Student: How does a binder grip a helical surface where greasy side chains lie among polar groups and charges of both signs? That is the problem at this site on kinesin light chain from Rotaria socialis.

The target sequence is: MGEYSKALEFQEKSLQIRQRILLTTHPDLAESYSSIGVIYNEMGEYSKALEFQEKSLEIRKKALPPTHPDLAESYNNIAVIYHNMKEYSKELTNYQRAVEIGKRSLPSNHPNIQQWENALESAKKNFK

The starting minibinder, 90 residues long, is: MTLEELIEEGKKLLLRLMEKLKFSKEDKKLIKKAIKLVEKGDGDEEEIREYMGKIKGPRGEKAKRVMLATFKEYKELVKIYRALKKKKKQ

Predicted structure:
Amino acid sequence: MGEYSKALEFQEKSLQIRQRILLTTHPDLAESYSSIGVIYNEMGEYSKALEFQEKSLEIRKKALPPTHPDLAESYNNIAVIYHNMKEYSKELTNYQRAVEIGKRSLPSNHPNIQQWENALESAKKNFK
Amino acid sequence: MTLEELIEEGKKLLLRLMEKLKFSKEDKKLIKKAIKLVEKGDGDEEEIREYMGKIKGPRGEKAKRVMLATFKEYKELVKIYRALKKKKKQ
Repeated sequence: MGEYSKALEFQEKSLQIRQRILLTTHPDLAESYSSIGVIYNEMGEYSKALEFQEKSLEIRKKALPPTHPDLAESYNNIAVIYHNMKEYSKELTNYQRAVEIGKRSLPSNHPNIQQWENALESAKKNFK
Repeated sequence: MTLEELIEEGKKLLLRLMEKLKFSKEDKKLIKKAIKLVEKGDGDEEEIREYMGKIKGPRGEKAKRVMLATFKEYKELVKIYRALKKKKKQ
């Protein structure tokens, strides 16, 4: 049992409590789904990681303006998963979306934009 | 399990992760400061973000991503706990 499994267990307990106590429907749950997706990705369970990240993205799309930086974060997280799956075309597309949204919603010197641009540039090198 | 018990579990998990995933002494100091600000309840959100944003993590990105995701959830649980206590006082 790895430390990542312990983190996943914490996240799942937290999701269960959030769903019960807050009776929140969408924005608060998106963060929980995203965090679970991050942990599944680091455990190498990429199909489950995508499932949770896509749940998070769909909630954010319905609840947030299309230029909201949380949408850029979702696309970045999905791109990381596709990189690990060696789905480089999908990786590139999702990094492009993250950068586009981030540049519209954040200052040009924001650390996340630089991080996402670096990831996009790296993805271009791996794309055939 | 109560919300308070899960919050304490989250704190213990953060402390465990930084040891077991071999975060540096500098990273551990930043994480501990951020935890204290979250526990205090009147911590500056920007200051918390600055501490966690400075974390380098061990080699690679896996441990850093897991630590950040775990910290975010811990902070959200504490935020929820405080909101529930505030509603009881109304």

Tutor: It must cover the nonpolar parts without stranding polar groups away from water or a partner. All structures and outcomes here are computed, not measured, with each mutation's effect inferred from a predicted interface. Every design mutates the best binder so far, which we call the baseline.

Student: Say we put proline in place of Ala69 and asparagine in place of Glu76. Gain, loss, or no real change in predicted binding?

Tutor: A predicted loss. Both helix 4 positions keep their target contacts: 69 with Gln11, Ser35 and Val38, and 76 with Arg18. Elsewhere, some packing on target Tyr4 and Glu42 disappears, perhaps because proline distorts the helix.

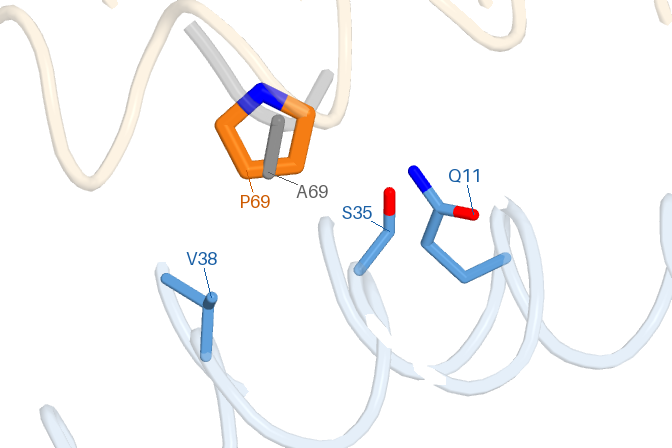
Proline in place of Ala69 beside target Gln11, Ser35 and Val38, with the old side chain gray, the new orange and target residues blue. Each close-up shows one of several predicted models, with close polar atoms joined by dashes; the discussion ignores those that don't recur across predictions.

Student: Is the target expected to be bound less tightly with arginine in place of Lys62 and methionine in place of Glu73?

Tutor: Yes, less tightly, as modelled. Arg62 adds a salt bridge to target Glu42. Met73 packs broadly but gives up glutamate's hydrogen bond to target Ser14 and salt bridge to target Arg18. Neither mutation can be blamed separately.

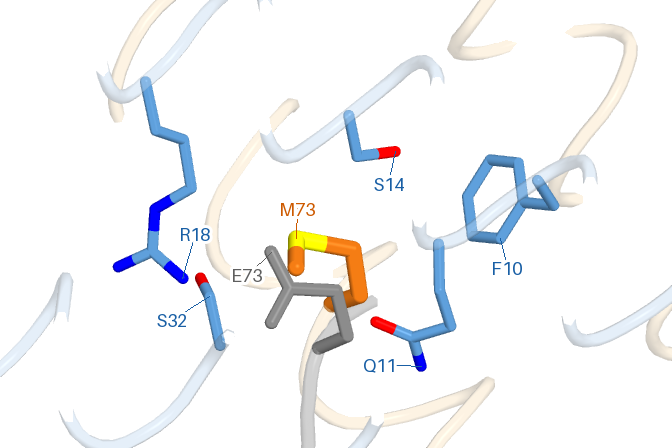
Methionine in place of Glu73, amid target Phe10, Gln11, Ser14, Arg18 and Ser32.

Student: Which is predicted to bind more tightly, the baseline or a design with aspartate in place of Glu9 and leucine in place of Glu73?

Tutor: The baseline is predicted to, by far. Its two glutamates pair with target Lys13 and Arg18; aspartate has less reach, and leucine has no charge. The variant cannot be placed reliably, so that explanation is tentative.

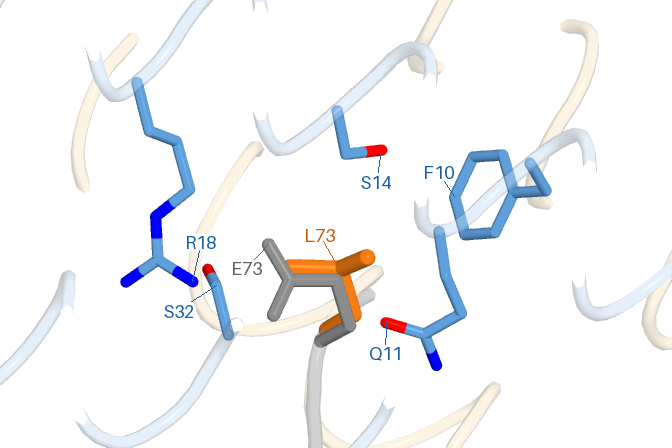
Leucine in place of Glu73, near target Phe10, Ser14 and Arg18.

Student: Good or bad for modelled binding: proline in place of Thr70 and histidine in place of Ile80?

Tutor: Neither, by prediction, so the baseline stays. Pro70 still touches target Phe10, while position 80 trades target Arg18 and Leu22 for Ile21, possibly an even exchange.

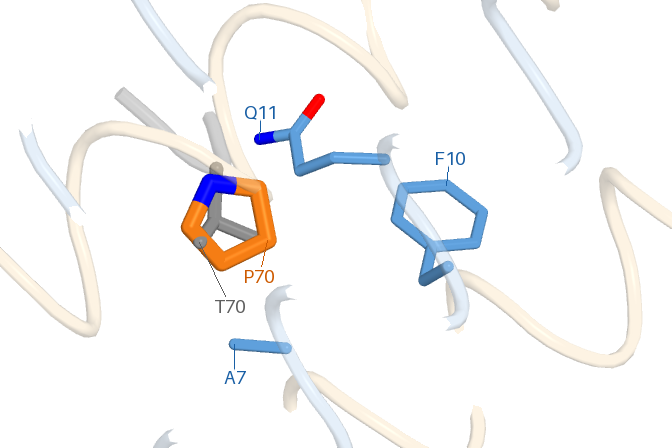
Proline in place of Thr70, beside target Ala7, Phe10 and Gln11.

Student: Is computed binding better with phenylalanine in place of Leu13 and glycine in place of Ala69?

Tutor: No, it is predicted to be far worse, with no dependable bound arrangement. Leu13, on helix 1, lies against target Lys6 and Phe10. A ring might crowd that spot, while flexible glycine might loosen helix 4.

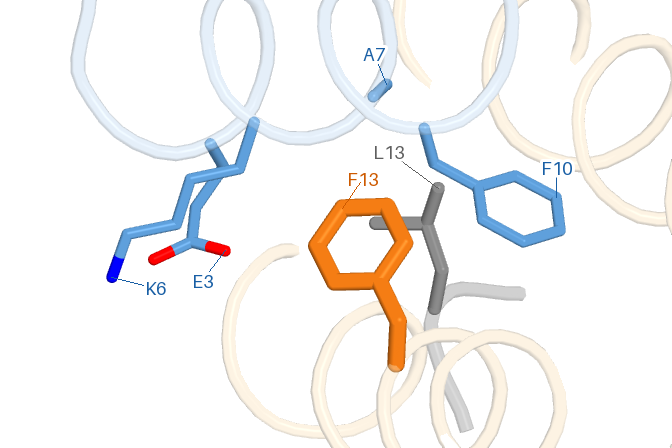
Phenylalanine in place of Leu13, near target Glu3, Lys6, Ala7 and Phe10.

Student: How do threonine in place of Lys20 and proline in place of Ala63 alter the predicted interaction?

Tutor: The modelled interaction is diminished. Position 20 still meets target Glu3, and position 63 still grazes target Tyr4, so the contacts do not explain why.

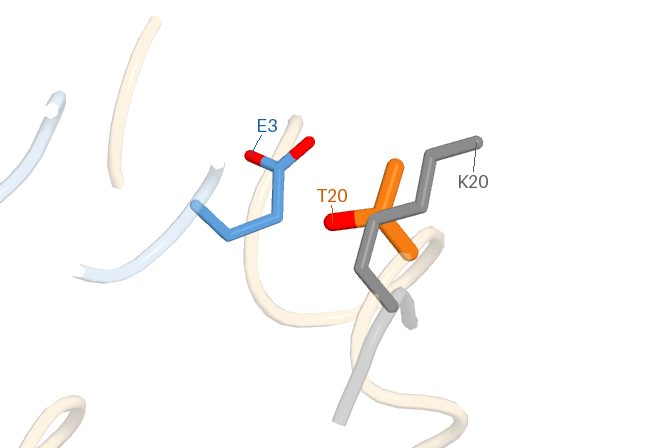
Threonine in place of Lys20, beside target Glu3.

Student: Take alanine in place of Thr70, leucine in place of Glu73, glutamate in place of Lys75 and glutamine in place of Ile80. Gain, loss, or no change?

Tutor: A large predicted loss, leaving the new contacts uncertain. In the baseline, positions 70, 73 and 80 cover target residues including Phe10 and Arg18, while Lys75 has no steady partner. Leu73 now features in two steep declines, though never alone.

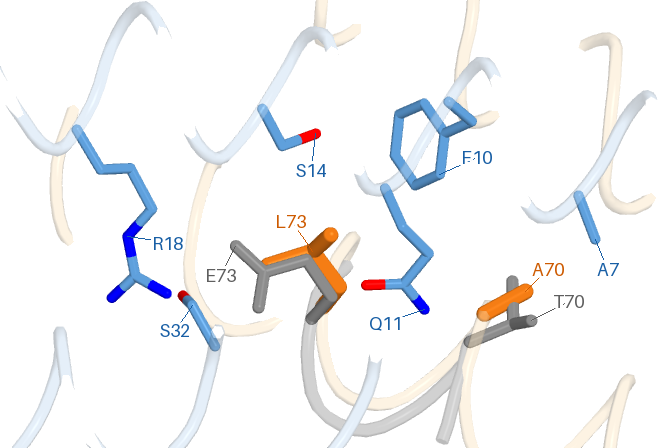
Leucine in place of Glu73 and alanine in place of Thr70, near target Phe10, Ser14 and Arg18.

Student: Does the modelled grip loosen with methionine in place of Leu17 and glutamate in place of Ala69?

Tutor: No, it is predicted to tighten, and both mutations enter the baseline. Glu69 keeps alanine's contacts and adds a hydrogen bond to target Ser35, whose hydroxyl suits a carboxylate. Met17 only brushes target Glu3 and Ala7, and binder Ala63 gains a backbone hydrogen bond to target Tyr4. Either mutation could contribute.

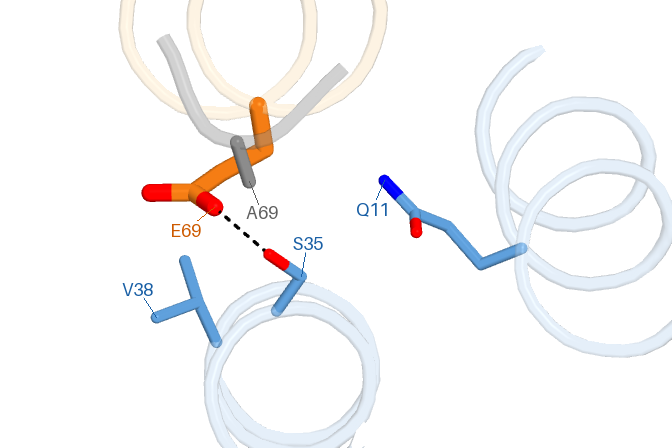
Glutamate in place of Ala69, beside target Gln11, Ser35 and Val38.

Student: Compare that baseline with a design carrying arginine in place of Lys20 and tryptophan in place of Glu69. Which is expected to bind more tightly?

Tutor: The baseline, as computed. Arg20 forms a salt bridge with target Glu3, and Trp69 reaches target Leu8, Ile36 and Ile39. But the hydrogen bonds to target Ser35 and Tyr4 vanish, suggesting that extra packing does not replace them.

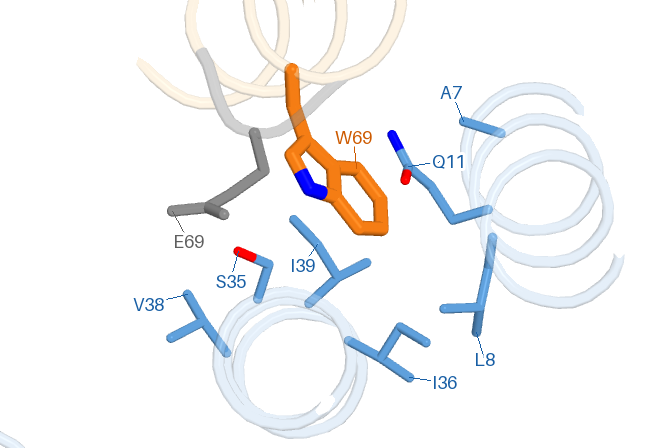
Tryptophan in place of Glu69, among target Leu8, Gln11, Ser35, Ile36 and Ile39.

Student: Good or bad: asparagine in place of Lys62, tryptophan in place of Val66, phenylalanine in place of Leu77 and leucine in place of Ile80?

Tutor: Very bad for predicted binding, and no trustworthy complex emerges. Val66 sits against target Tyr4 and Glu42, and Leu77 against target Phe10 and Ser14. Large rings may overfill those spaces.

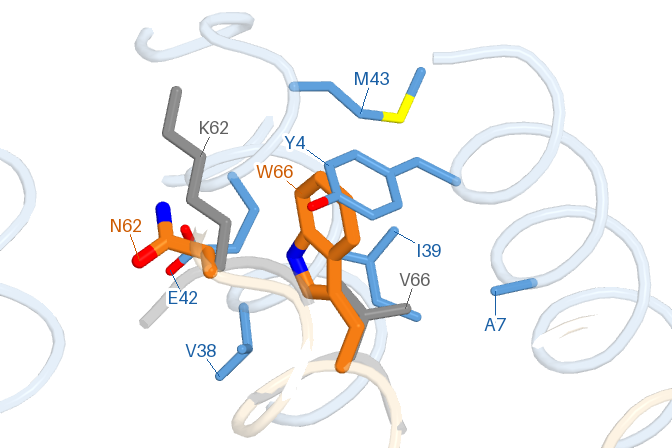
Tryptophan in place of Val66 and asparagine in place of Lys62, overlaid on the baseline's pose near target Tyr4, Ile39 and Glu42.

Student: Does modelled binding improve with aspartate in place of Glu9, leucine in place of Glu69, arginine in place of Thr70 and phenylalanine in place of Ile80?

Tutor: No, the prediction is far worse, with the binder's placement unresolved. Leucine's side chain cannot hydrogen-bond to target Ser35, and arginine would bring bulk and charge beside target Phe10. Both are possible causes.

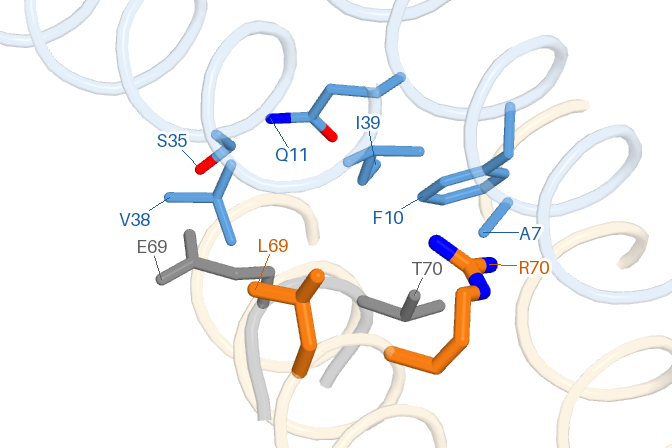
Leucine in place of Glu69 and arginine in place of Thr70, near target Phe10, Gln11 and Ser35.

Student: What happens to the interaction with arginine in place of Lys62 and isoleucine in place of Val66?

Tutor: It is expected to weaken. Both positions retain target Tyr4 and Glu42, and Ile66 even adds target Ile39, so the contacts offer no clear reason.

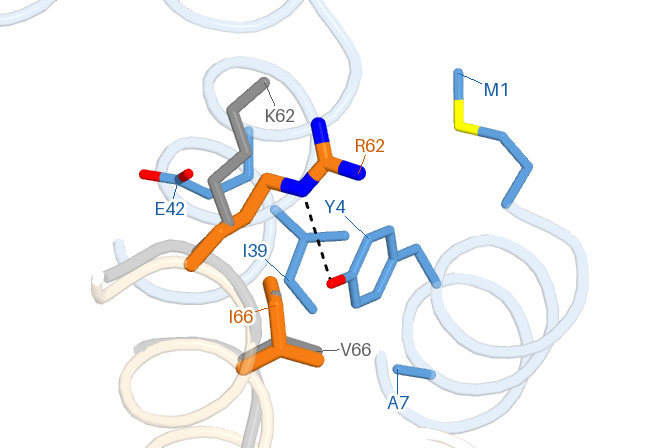
Isoleucine in place of Val66 and arginine in place of Lys62, near target Tyr4, Ile39 and Glu42.

Student: Suppose we put alanine in place of Met18 and methionine in place of Glu73. Gain, loss, or no change?

Tutor: A predicted gain, and both are carried forward. Position 18 has no steady target contact before or after. Met73 exchanges polar bonds for packing against target Phe10, Gln11, Ser14, Arg18 and Ser32, where a flexible chain may fit well. It fares worse alongside Arg62 on the starting binder, so context seems to matter.

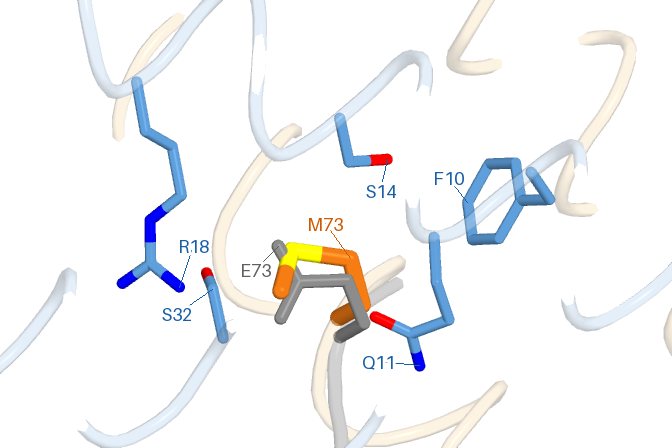
Methionine in place of Glu73, amid target Phe10, Gln11, Ser14, Arg18 and Ser32.

Student: Is the target expected to be held less tightly with alanine in place of both Val38 and Arg49 of the binder?

Tutor: No, about equally tightly in the prediction, and the baseline stands. These positions, on helices 2 and 3, make no lasting target contact with either side chain.

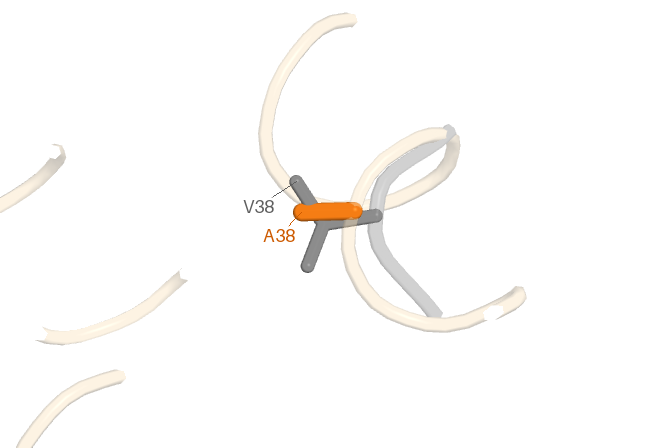
Alanine in place of binder Val38, with no target residue close enough to draw.

Student: Which is predicted to bind more tightly, the baseline or a design with glutamate in place of both Lys25 and Lys29, arginine in place of Lys62 and alanine in place of Glu69?

Tutor: The baseline, as modelled. The helix 2 positions stay off the interface, and Arg62 keeps lysine's partners. Ala69 removes a like charge near target Glu31, but loses the hydrogen bond to target Ser35 and packing on target Ser35 and Val38, plausibly the greater cost.

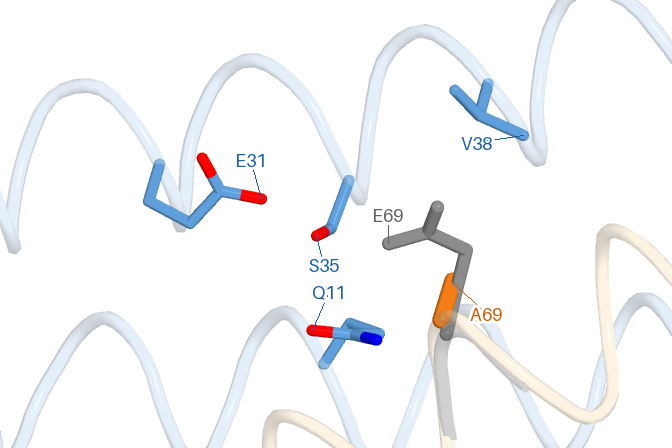
Alanine in place of Glu69, near target Gln11, Glu31, Ser35 and Val38.

Student: Good or bad: glutamate in place of Arg16, histidine in place of Asp44, asparagine in place of Glu76 and leucine in place of Ile80?

Tutor: Good for modelled binding, so all four join the baseline. Position 16 switches its salt bridge from target Glu3 to Lys6, though it now shares Glu3's charge. Asn76 removes a negative charge near target Asp28 and hydrogen-bonds to target Glu31, which loses its salt bridge with binder Lys72. Leu80 keeps target Ile21, and His44 lies in a loop off the interface. Better charge matching may help, but no mutation is isolated.

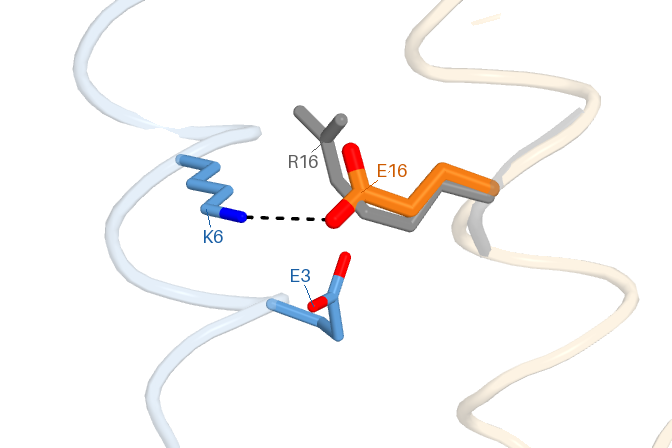
Glutamate in place of Arg16, beside target Glu3 and Lys6.

Student: Is computed binding better with serine in place of Glu16 and arginine in place of Lys72?

Tutor: No, it is predicted to be about the same, so neither is kept. Ser16 gives up the salt bridge to target Lys6 and hydrogen-bonds to target Glu3, while Arg72 gains a salt bridge to target Glu31. These may cancel.

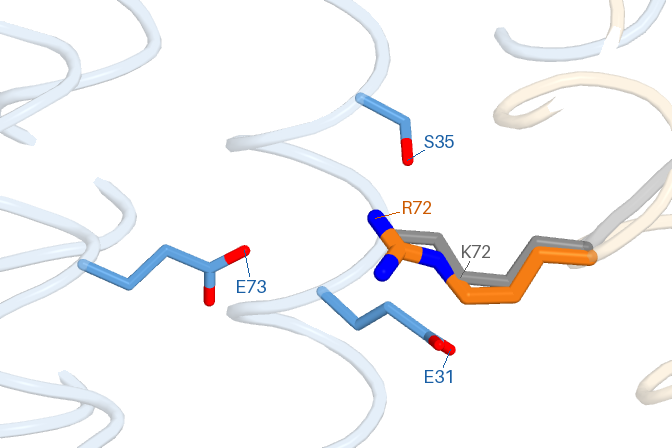
Arginine in place of Lys72, near the target's Glu31, Ser35 and Glu73.

Student: How does the interaction change with isoleucine in place of Leu3, tyrosine in place of both Leu6 and Glu16, and threonine in place of Glu69?

Tutor: The computed interaction is diminished. Ile3 retains target Ile17, and Thr69 still hydrogen-bonds to target Ser35. However, Tyr6 loses target Phe10 and Ser14, and Tyr16 cannot form the salt bridge to target Lys6. Those losses may outweigh packing gained elsewhere.

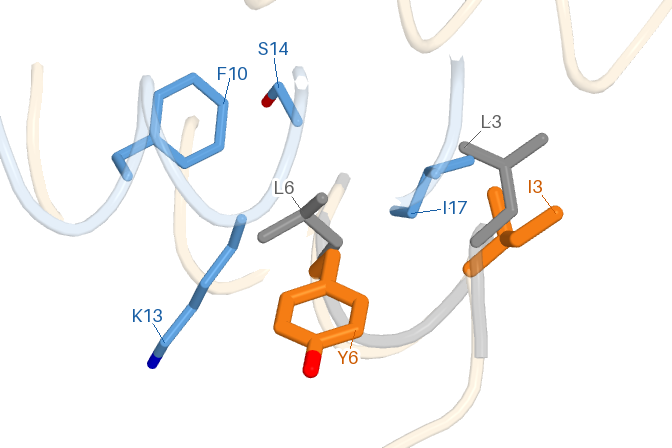
Tyrosine in place of Leu6 and isoleucine in place of Leu3, near target Phe10, Lys13, Ser14 and Ile17.

Student: Which design is best overall?

Tutor: The one carrying Glu16, Met17, Ala18, His44, Glu69, Met73, Asn76 and Leu80. It is predicted to bind far better than the starting binder, with a confidently modelled interface.

Its sequence is: MTLEELIEEGKKLLLEMAEKLKFSKEDKKLIKKAIKLVEKGDGHEEEIREYMGKIKGPRGEKAKRVMLETFKMYKNLVKLYRALKKKKKQ

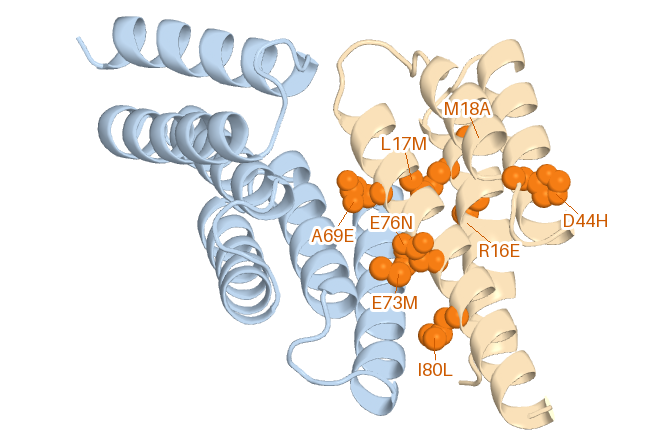
The final complex, with the target pale blue, the binder pale orange and side chains that differ from the start as orange spheres.

Student: So what does this target want from a binder?

Tutor: The predictions favor helices 1 and 4 surrounding target Phe10 with moderately sized, mostly nonpolar side chains: Leu6, Leu13, Thr70, Met73 and Leu77. Binder Val66 and Leu80 extend that packing to target Tyr4 and Ile21.

Around it, they favor matched polar partners: binder Glu69 for target Ser35, Asn76 for target Glu31, Arg65 for target Glu42, and Glu9 and Glu16 for target Lys13 and Lys6.

They disfavor designs with aromatic rings at binder positions 6, 13, 66, 69 or 77, leucine at 73, aspartate at 9 or arginine at 62. Each of those mutations comes with others, so these are cautions about combinations, with no single cause established.